The surface this nanobody covers on its target, a PAAR domain-containing protein from Aquitalea, is a largely hydrophobic patch of strands and loops. Valine, leucine and methionine side chains lie beside exposed backbone and a loop rich in cysteine and proline. All structures and binding outcomes here come from computation, not measurement.

Target sequence: MSRYAIRQHDSLTGGGEVLDVIPDGPVVEGIGLSFVGGKAKCFRCGQVGTIVADGPRGSVGGLNGYTVALNNDLVMCHCPVPPRLLHSSTAWQVD

Starting nanobody: EVQLVESGGGLVQPGGSLRLSCAASGYTFSSNFMGWYRQAPGKGREFVAAILNDGGTHYADSVKGRFTISRDNSKNTVYLQMNSLRAEDTAVYYCAALNLAVFIFDYWGQGTQVTVSS

Folding the sequences together gives this model.
């Protein structure tokens, strides 16, 4: 199944914003990629959560020790049902 | 090395309850996220519930209000109380632990079968 890289400012299910970028990492269409273990703000509960990988992911090379966040990764905020990340660009596909 | 062993699966009628247990070894509990996933025949493995190191809990929308995840740190055990079971809850249930170095659920048990049938 194809997965897409998450960039800073990408949204969450229910509303939200990805906050962190990989330091000195790749830029896709002018916006830096985010990573698993990074932070995202959930607009439903108002809290900052942690991005946790979920589902199959292809090989993504080491990016200074960071793993690229992908669409449908979880955000462990304070919501009882964790939101998932939504991509806005299809320019970086991981399979 | 982390080892996870599930127990408590079985056959139950619709509307019934089961309690799953997952015993962990390898001392991962103090700062680890624990969770439950399930896999129905012909489907991918799907997220069910998680309990974080601060005690916060998360559930898939399909189980919220019916399932409760909990943990007993003194026993290195995580539980899944499953109430109001439905046929669509039939699956192999896997306990999972987060690898804190990479924030990926890398550690999995062998699974325990839950069957909800008349």
């Amino acid at each position: 199944m194809s997965r897409y890289a998450i960039r800073q400012h990408d949204s969450l299910t229910g509303g939200g914003e990805v906050l962190d970028v990989i330091p000195d990492g790749p830029v896709v269409e002018g916006i830096g990629l985010s990573f698993v273990g990074g932070k995202a703000k959930c607009f439903r509960c108002g809290q900052v959560g942690t991005i946790v990988a979920d589902g199959p992911r292809g090989s993504v090379g080491g990016l200074n020790g960071y793993t690229v966040a992908l669409n449908n990764d979880l955000v462990m905020c304070h919501c009882p049902v964790p939101p998932r990340l939504l991509h806005s660009s299809t320019a970086w596909q991981v399979d | 090395e982390v080892q996870l062993v599930e127990s408590g699966g079985g056959l139950v009628q619709p509307g019934g309850s089961l309690r799953l247990s997952c015993a962990a070894s390898g001392y991962t509990f103090s700062s680890n996220f624990m969770g439950w996933y399930r896999q129905a025949p012909g489907k991918g493995r799907e997220f069910v519930a998680a309990i974080l190191n601060d005690g916060g809990t998360h559930y898939a929308d399909s189980v919220k209000g019916r399932f409760t995840i909990s943990r007993d740190n003194s026993k290195n055990t995580v539980y899944l109380q499953m109430n109001s079971l439905r046929a669509e809850d039939t699956a192999v249930y896997y306990c999972a632990a987060l690898n804190l170095a990479v924030f990926i659920f890398d550690y999995w048990g062998q699974g325990t079968q839950v069957t909800v049938s008349s």

Numbering is sequential along each chain, not by an antibody scheme. Each candidate mutates the parent, the best nanobody so far, and residues are the nanobody's unless assigned to the target.

## Candidate 1

Leu98Thr changes a CDR3 leucine that grazes target Val52. Under this mutation, predicted binding is worse, and the parent stays. No reliable pose emerges; the smaller, polar threonine may suit this hydrophobic spot less well.

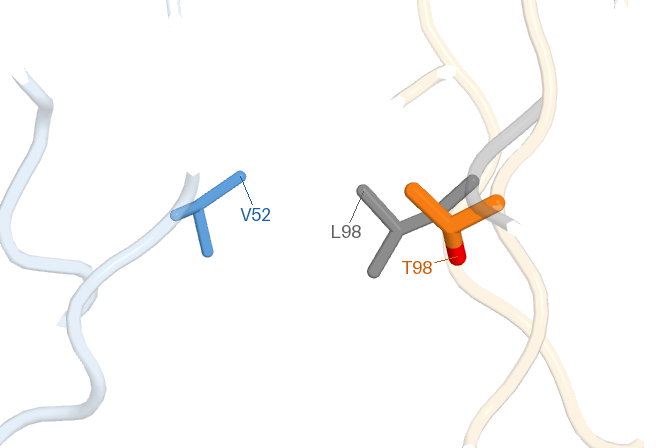
Leu98Thr beside target Val52, with the old side chain gray, the new one orange and the target blue. Here and below, any dashes link polar atoms that lie close in one sampled model; a bond that most other predictions lack is treated as absent in the text.

## Candidate 2

Phe103Ser alters a CDR3 residue that rests on target Val36, Gly37 and Thr50 and shares a backbone hydrogen bond with target Ala53. It appears to impair predicted binding severely. The complex becomes uncertain, plausibly because serine cannot cover the surface the ring did.

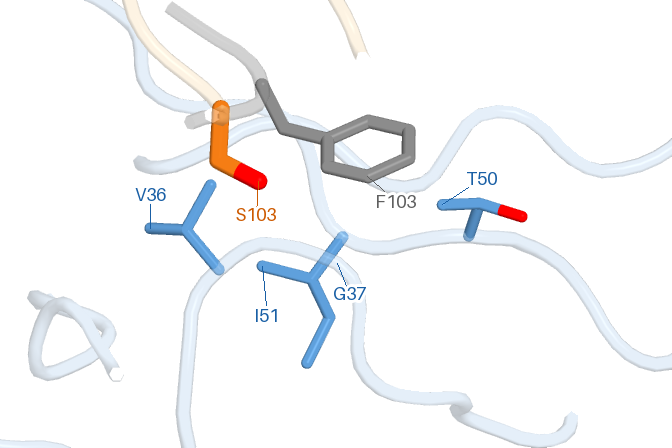
Phe103Ser overlaid on the parent's pose, near target Val36, Gly37 and Thr50.

## Candidate 3

Phe33Ser/Tyr59Trp/Phe103Pro replaces that same ring, along with Phe33 in CDR1, against target Val52 and Met76, and Tyr59 in CDR2, whose backbone hydrogen-bonds to target Pro80. Relative to the parent, predicted binding deteriorates sharply, with no dependable pose. Proline lacks a backbone amide hydrogen and might disrupt the pairing with target Ala53, though any of the mutations could contribute.

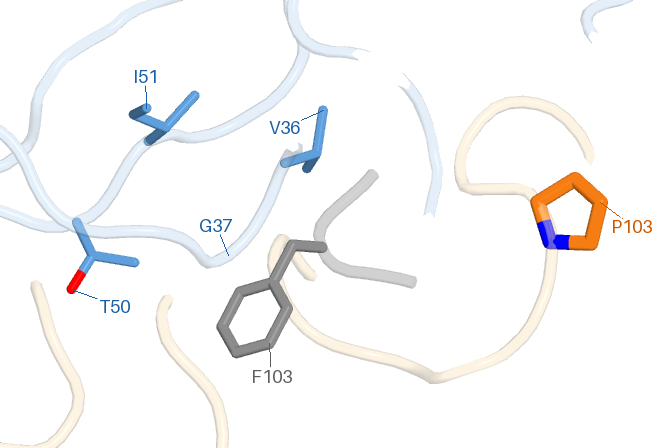
Phe103Pro overlaid on the parent's pose, near target Val36, Gly37 and Thr50.

## Candidate 4

Gly56Ile adds a side chain at a CDR2 position with no consistent target contact. With it, predicted binding is far better, and this candidate becomes the parent. Ile56 lies against target His78, probably extending the interface by covering part of the histidine ring.

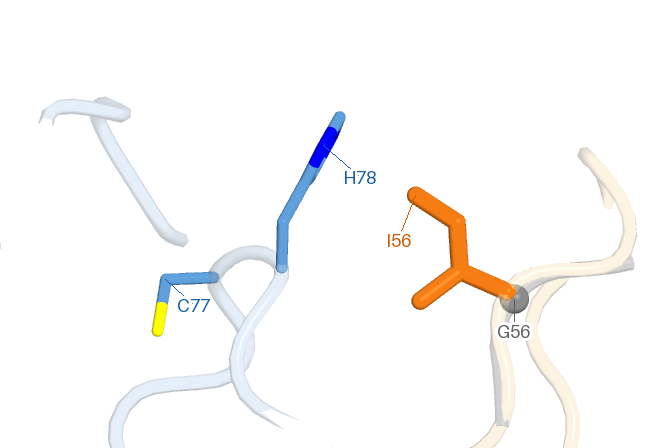
Gly56Ile beside target Cys77 and His78.

## Candidate 5

Phe33Asp/Thr57Ala/Ile104Glu changes residues that, respectively, contact target Met76, brush target Cys79 and Pro80, and sit against target Ala53. The set appears to weaken modelled binding greatly. The nanobody cannot be placed reliably, perhaps because burying carboxylates against nonpolar surface is costly.

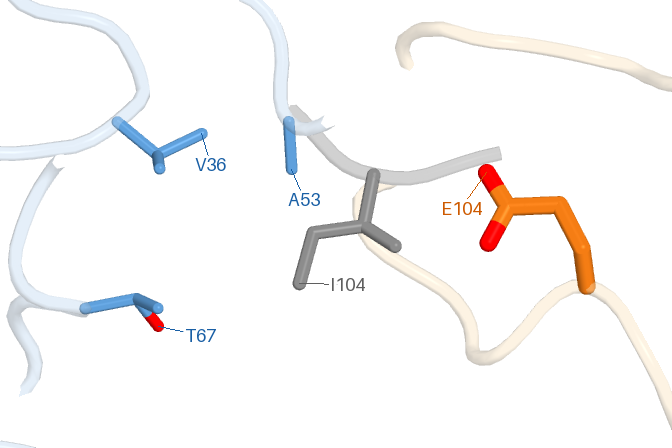
Ile104Glu overlaid on the parent's pose, near target Val36, Ala53 and Thr67.

## Candidate 6

Tyr59Phe/Val102Ser/Phe103Trp alters the backbone partner of target Pro80, a valine skimming target Val36, and the ring over target Val36, Gly37 and Thr50. Compared with the parent, predicted binding improves, and all three mutations are carried forward.

The new residues keep the same contacts, while His58 loses its packing against target Cys77, and Lys64 against target Pro80. The broader indole may cover its patch better, but its effect is not isolated.

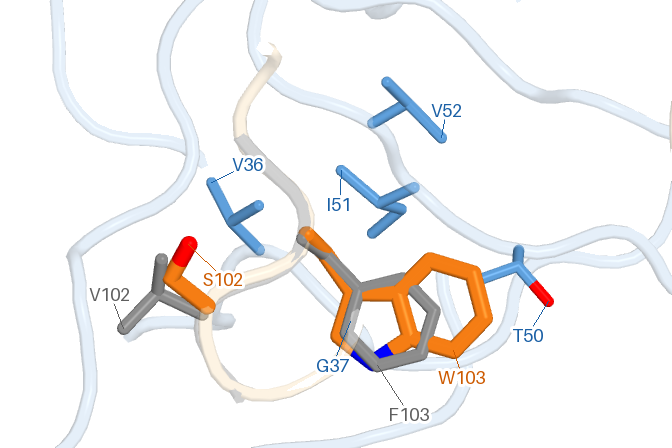
Phe103Trp and Val102Ser near target Val36, Gly37, Thr50 and Val52.

## Candidate 7

Ala50Gly/Ser102Asp/Phe105Leu changes two residues in glancing contact with target Met76 and Val36, respectively, and a CDR3 ring lying on target Val52 and Met76. Under these mutations, computed binding is far worse. No trustworthy pose results; losing the ring is one plausible cause.

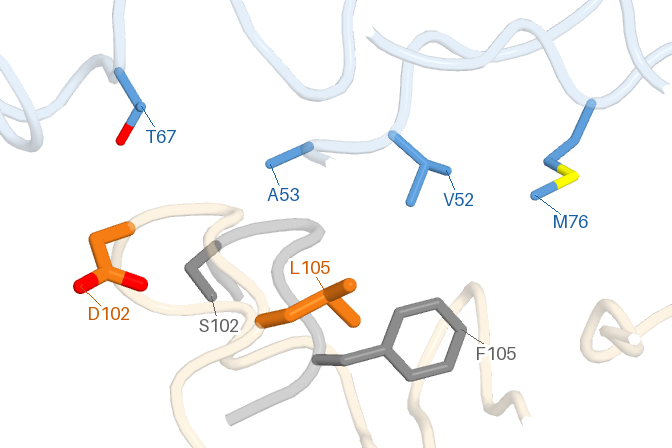
Phe105Leu and Ser102Asp with target Val52, Ala53, Thr67 and Met76.

## Candidate 8

Phe33Leu/Ser102Ala/Phe105Leu replaces two rings on target Met76 and the serine near target Val36. The combination appears to impair predicted binding heavily, leaving the pose unresolved. It shares Phe105Leu with the previous candidate, suggesting, without proof, that leucine cannot stand in for that ring.

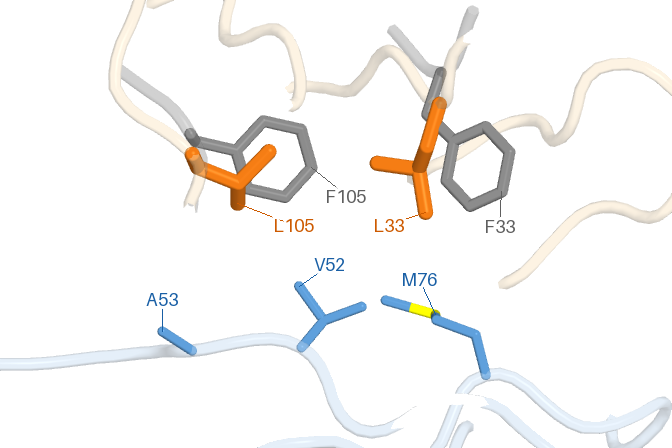
Phe105Leu and Phe33Leu near target Val52, Ala53 and Met76.

## Candidate 9

Phe33Tyr/Leu52Asn/Ile104Val alters a ring on target Met76, a leucine just reaching that methionine, and the isoleucine against target Ala53. Relative to the parent, predicted binding is about unchanged, so the parent stays.

Tyr33 and Val104 preserve their contacts, Asn52 makes no steady one, and Asp61 comes away from target Val81. The lost contacts seem to matter little here.

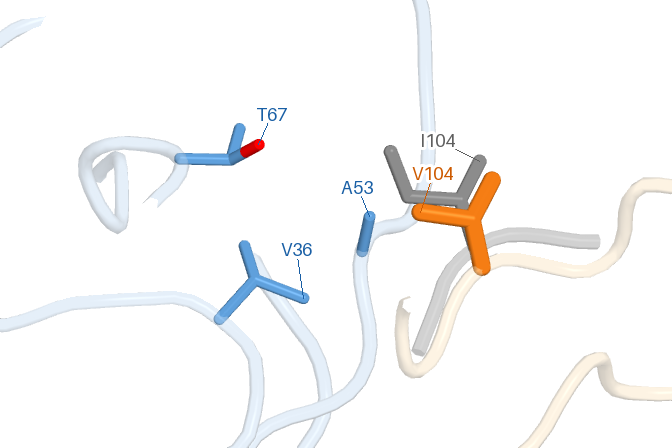
Ile104Val near target Val36, Ala53 and Thr67.

## Candidate 10

Phe33Ile/Asn53Pro/Ile56Leu changes that ring on target Met76, a CDR2 residue without lasting contact, and the partner of target His78. Under this set, predicted binding is better, making it the new parent.

Ile33 only grazes the methionine, Pro53 gains no steady contact, and Leu56 stays on the histidine. These contacts do not explain the gain, though proline might stiffen CDR2 favorably.

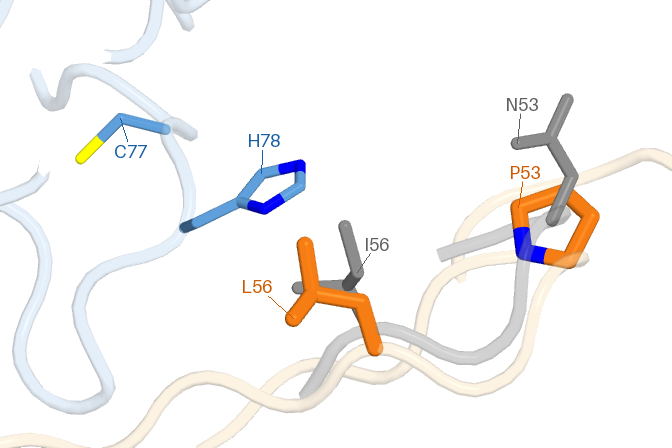
Ile56Leu and Asn53Pro with target Cys77 and His78.

## Candidate 11

Trp103Ile replaces the indole that now spans target Val36, Gly37, Thr50 and Val52. It appears to damage predicted binding badly, and no convincing complex forms. Hydrophobicity alone seems insufficient here; the patch probably needs a broad, flat ring.

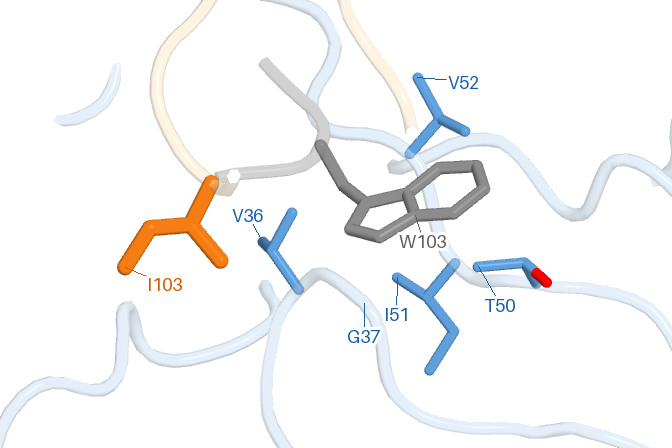
Trp103Ile overlaid on the parent's pose, near target Val36, Gly37, Thr50 and Val52.

## Candidate 12

Leu56Val/His58Asn/Ile104Arg changes the partners of target His78 and Ala53, plus His58, which rests on target Met76 and Pro82 and hydrogen-bonds to the target backbone at Cys77 and Cys79. Against the parent, modelled binding deteriorates greatly, and the placement is unreliable. Asparagine may fail to combine packing with hydrogen bonding as histidine does, but the other mutations are suspects too.

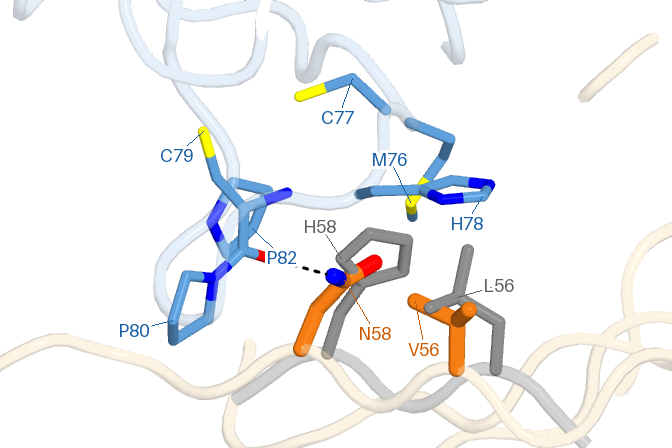
His58Asn and Leu56Val beside target Met76 through Pro80, and Pro82.

## Candidate 13

Phe59Ile changes the residue hydrogen-bonded to target Pro80. With isoleucine, predicted binding is essentially unaffected, and Phe59 is retained. The bond persists, and because it joins two backbones, the side chain probably matters little.

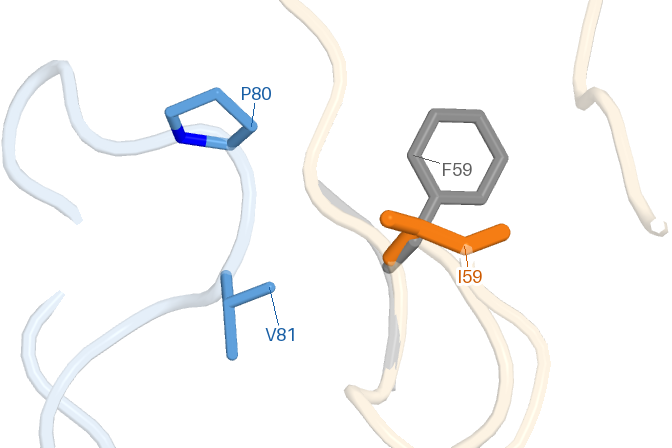
Phe59Ile beside target Pro80 and Val81.

## Candidate 14

Ser102Ile/Trp103Phe/Ile104Arg rewrites the CDR3 stretch covering target Val36, Gly37, Thr50, Val52 and Ala53. It appears to reduce predicted binding drastically.

Ile102 still skims target Val36. Phe103 keeps the backbone bond but, unlike tryptophan, does not cover target Val36 or Val52, and Arg104 lies against target Ala53. Reduced coverage and a charge beside nonpolar surface may both contribute.

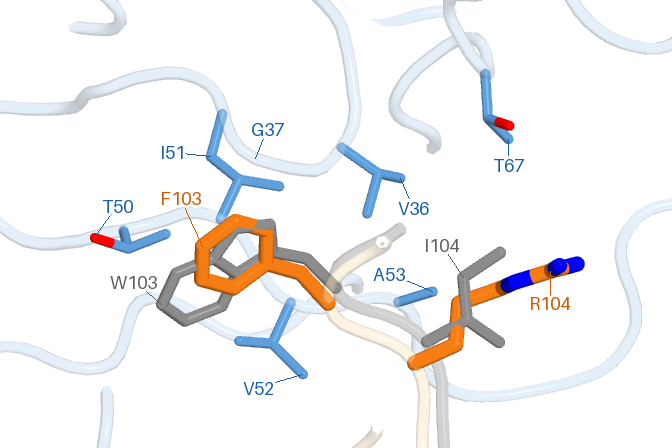
Trp103Phe and Ile104Arg near target Val36, Gly37, Thr50, Val52 and Ala53.

## Candidate 15

Ile33Leu/Leu56Ala/Ser102Lys changes the leucine on target His78 and two residues lightly touching target Met76 and Val36. Relative to the parent, computed binding falls steeply.

Leu33 now presses on target Met76 while Phe105 loses that contact, and Lys102 remains marginal. Ala56 has no steady contact, so uncovering target His78 is a likely contributor.

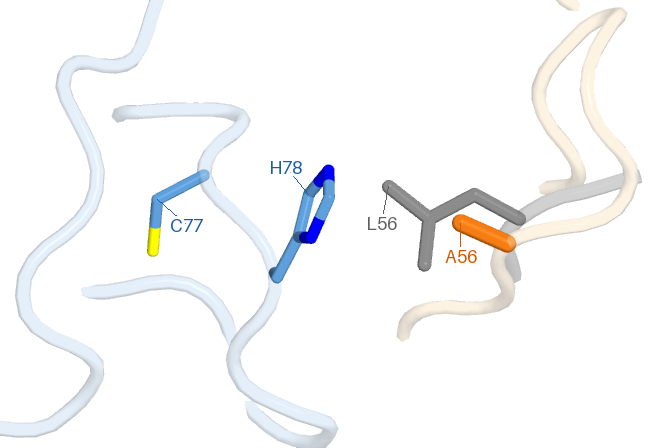
Leu56Ala beside target Cys77 and His78.

## Candidate 16

Thr57Leu alters a CDR2 residue that brushes target Cys79 and Pro80. Under this mutation, predicted binding is about the same, and the parent is kept. Leucine makes the same faint contacts, so its extra hydrophobic surface probably goes unused.

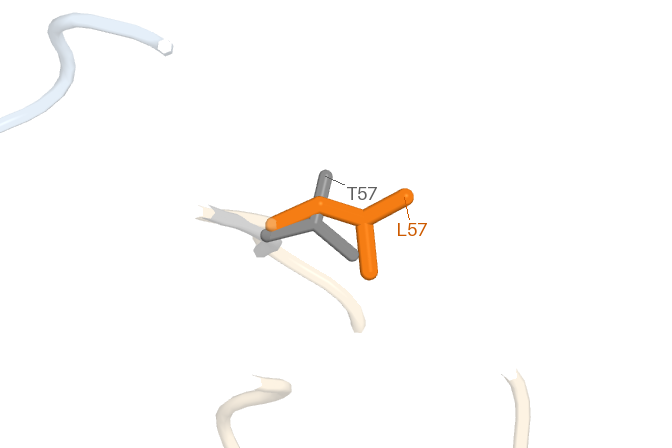
Thr57Leu, with no target residue close enough to draw.

## Candidate 17

Leu56Pro replaces only the side chain on target His78. It appears to impair modelled binding severely. Pro56 loses that contact, and although Leu98 settles against target Val52, this does not compensate. Proline probably lacks the reach, and may also distort the loop.

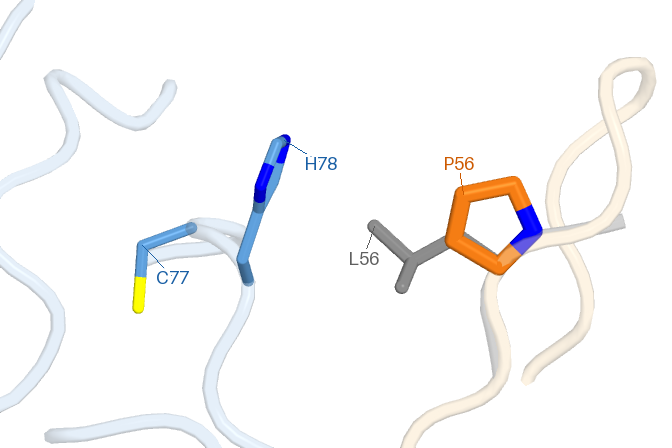
Leu56Pro beside target Cys77 and His78.

## Candidate 18

Ile33Phe/Leu56Trp/Phe105Gly changes a residue grazing target Met76, the leucine on target His78, and the ring on target Val52 and Met76. Compared with the parent, predicted binding deteriorates sharply, without a well-defined pose. Removing the Phe105 side chain could suffice to explain this, so Trp56 cannot be judged separately.

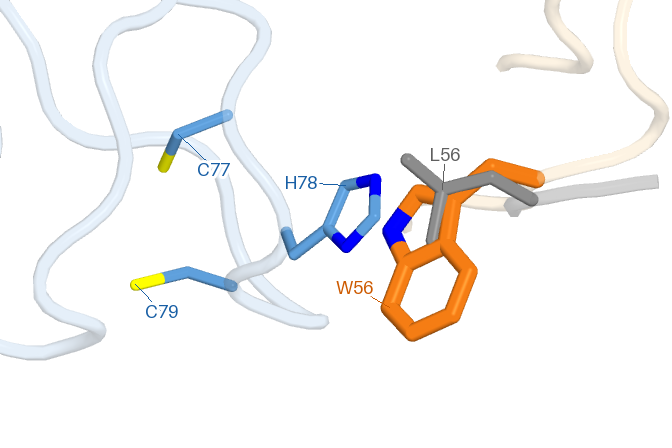
Leu56Trp beside target Cys77, His78 and Cys79.

## Candidate 19

Phe105Ser changes only the ring bridging target Val52 and Met76. With serine there, predicted binding is far worse. No reliable complex is found, presumably because a small polar side chain cannot cover these hydrophobic residues. This fits the losses in the candidates carrying leucine or glycine here.

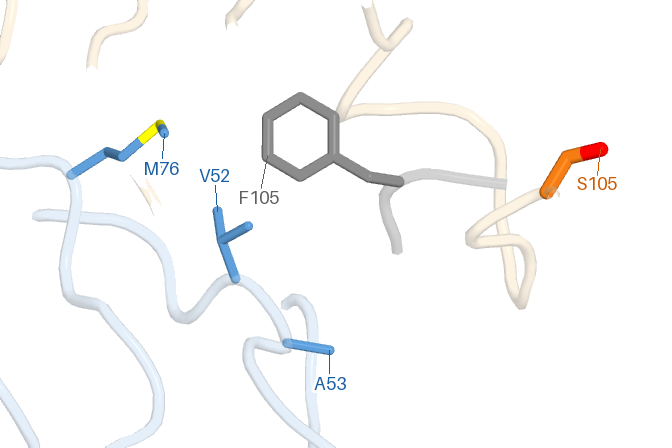
Phe105Ser overlaid on the parent's pose, near target Val52, Ala53 and Met76.

## The resulting design

The best design is candidate 10, which carries Phe33Ile/Asn53Pro/Gly56Leu/Tyr59Phe/Val102Ser/Phe103Trp relative to the start. Its predicted binding is far better than the starting nanobody's, and its interface is modelled with confidence.

Final nanobody: EVQLVESGGGLVQPGGSLRLSCAASGYTFSSNIMGWYRQAPGKGREFVAAILPDGLTHFADSVKGRFTISRDNSKNTVYLQMNSLRAEDTAVYYCAALNLASWIFDYWGQGTQVTVSS

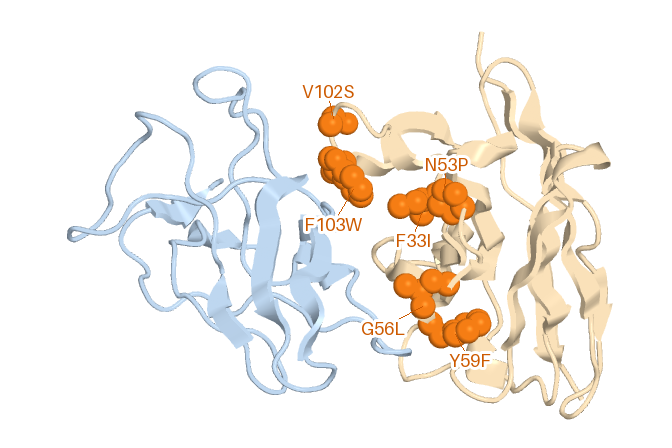
The final complex, with the target pale blue, the nanobody pale orange and side chains that differ from the start as orange spheres.

## What this target wants

The predictions favor aromatic CDR3 side chains over the target's hydrophobic strands. Trp103 covers target Val36, Gly37, Thr50 and Val52 while its backbone pairs with target Ala53, and Phe105 covers target Val52 and Met76. Between them, position 104 suits isoleucine or valine.

In CDR2, they favor leucine or isoleucine at 56 to reach target His78, the only gain traced to a single position. His58 and the backbone of residue 59 hydrogen-bond to the same target loop. The framework adds Tyr37, hydrogen-bonded to target Asp54, Phe47 on target Leu74 and Pro82, and Asp61 and Lys64 on target Val81, though no candidate tests these. Positions 57 and 59 tolerate some change.

The predictions disfavor losing the ring at 103 or 105, proline or a very small residue at 56, and threonine at 98. Charges at 33, 102 or 104 and replacement of His58 also accompany large predicted losses, but only alongside other mutations, so they warrant caution on weaker evidence.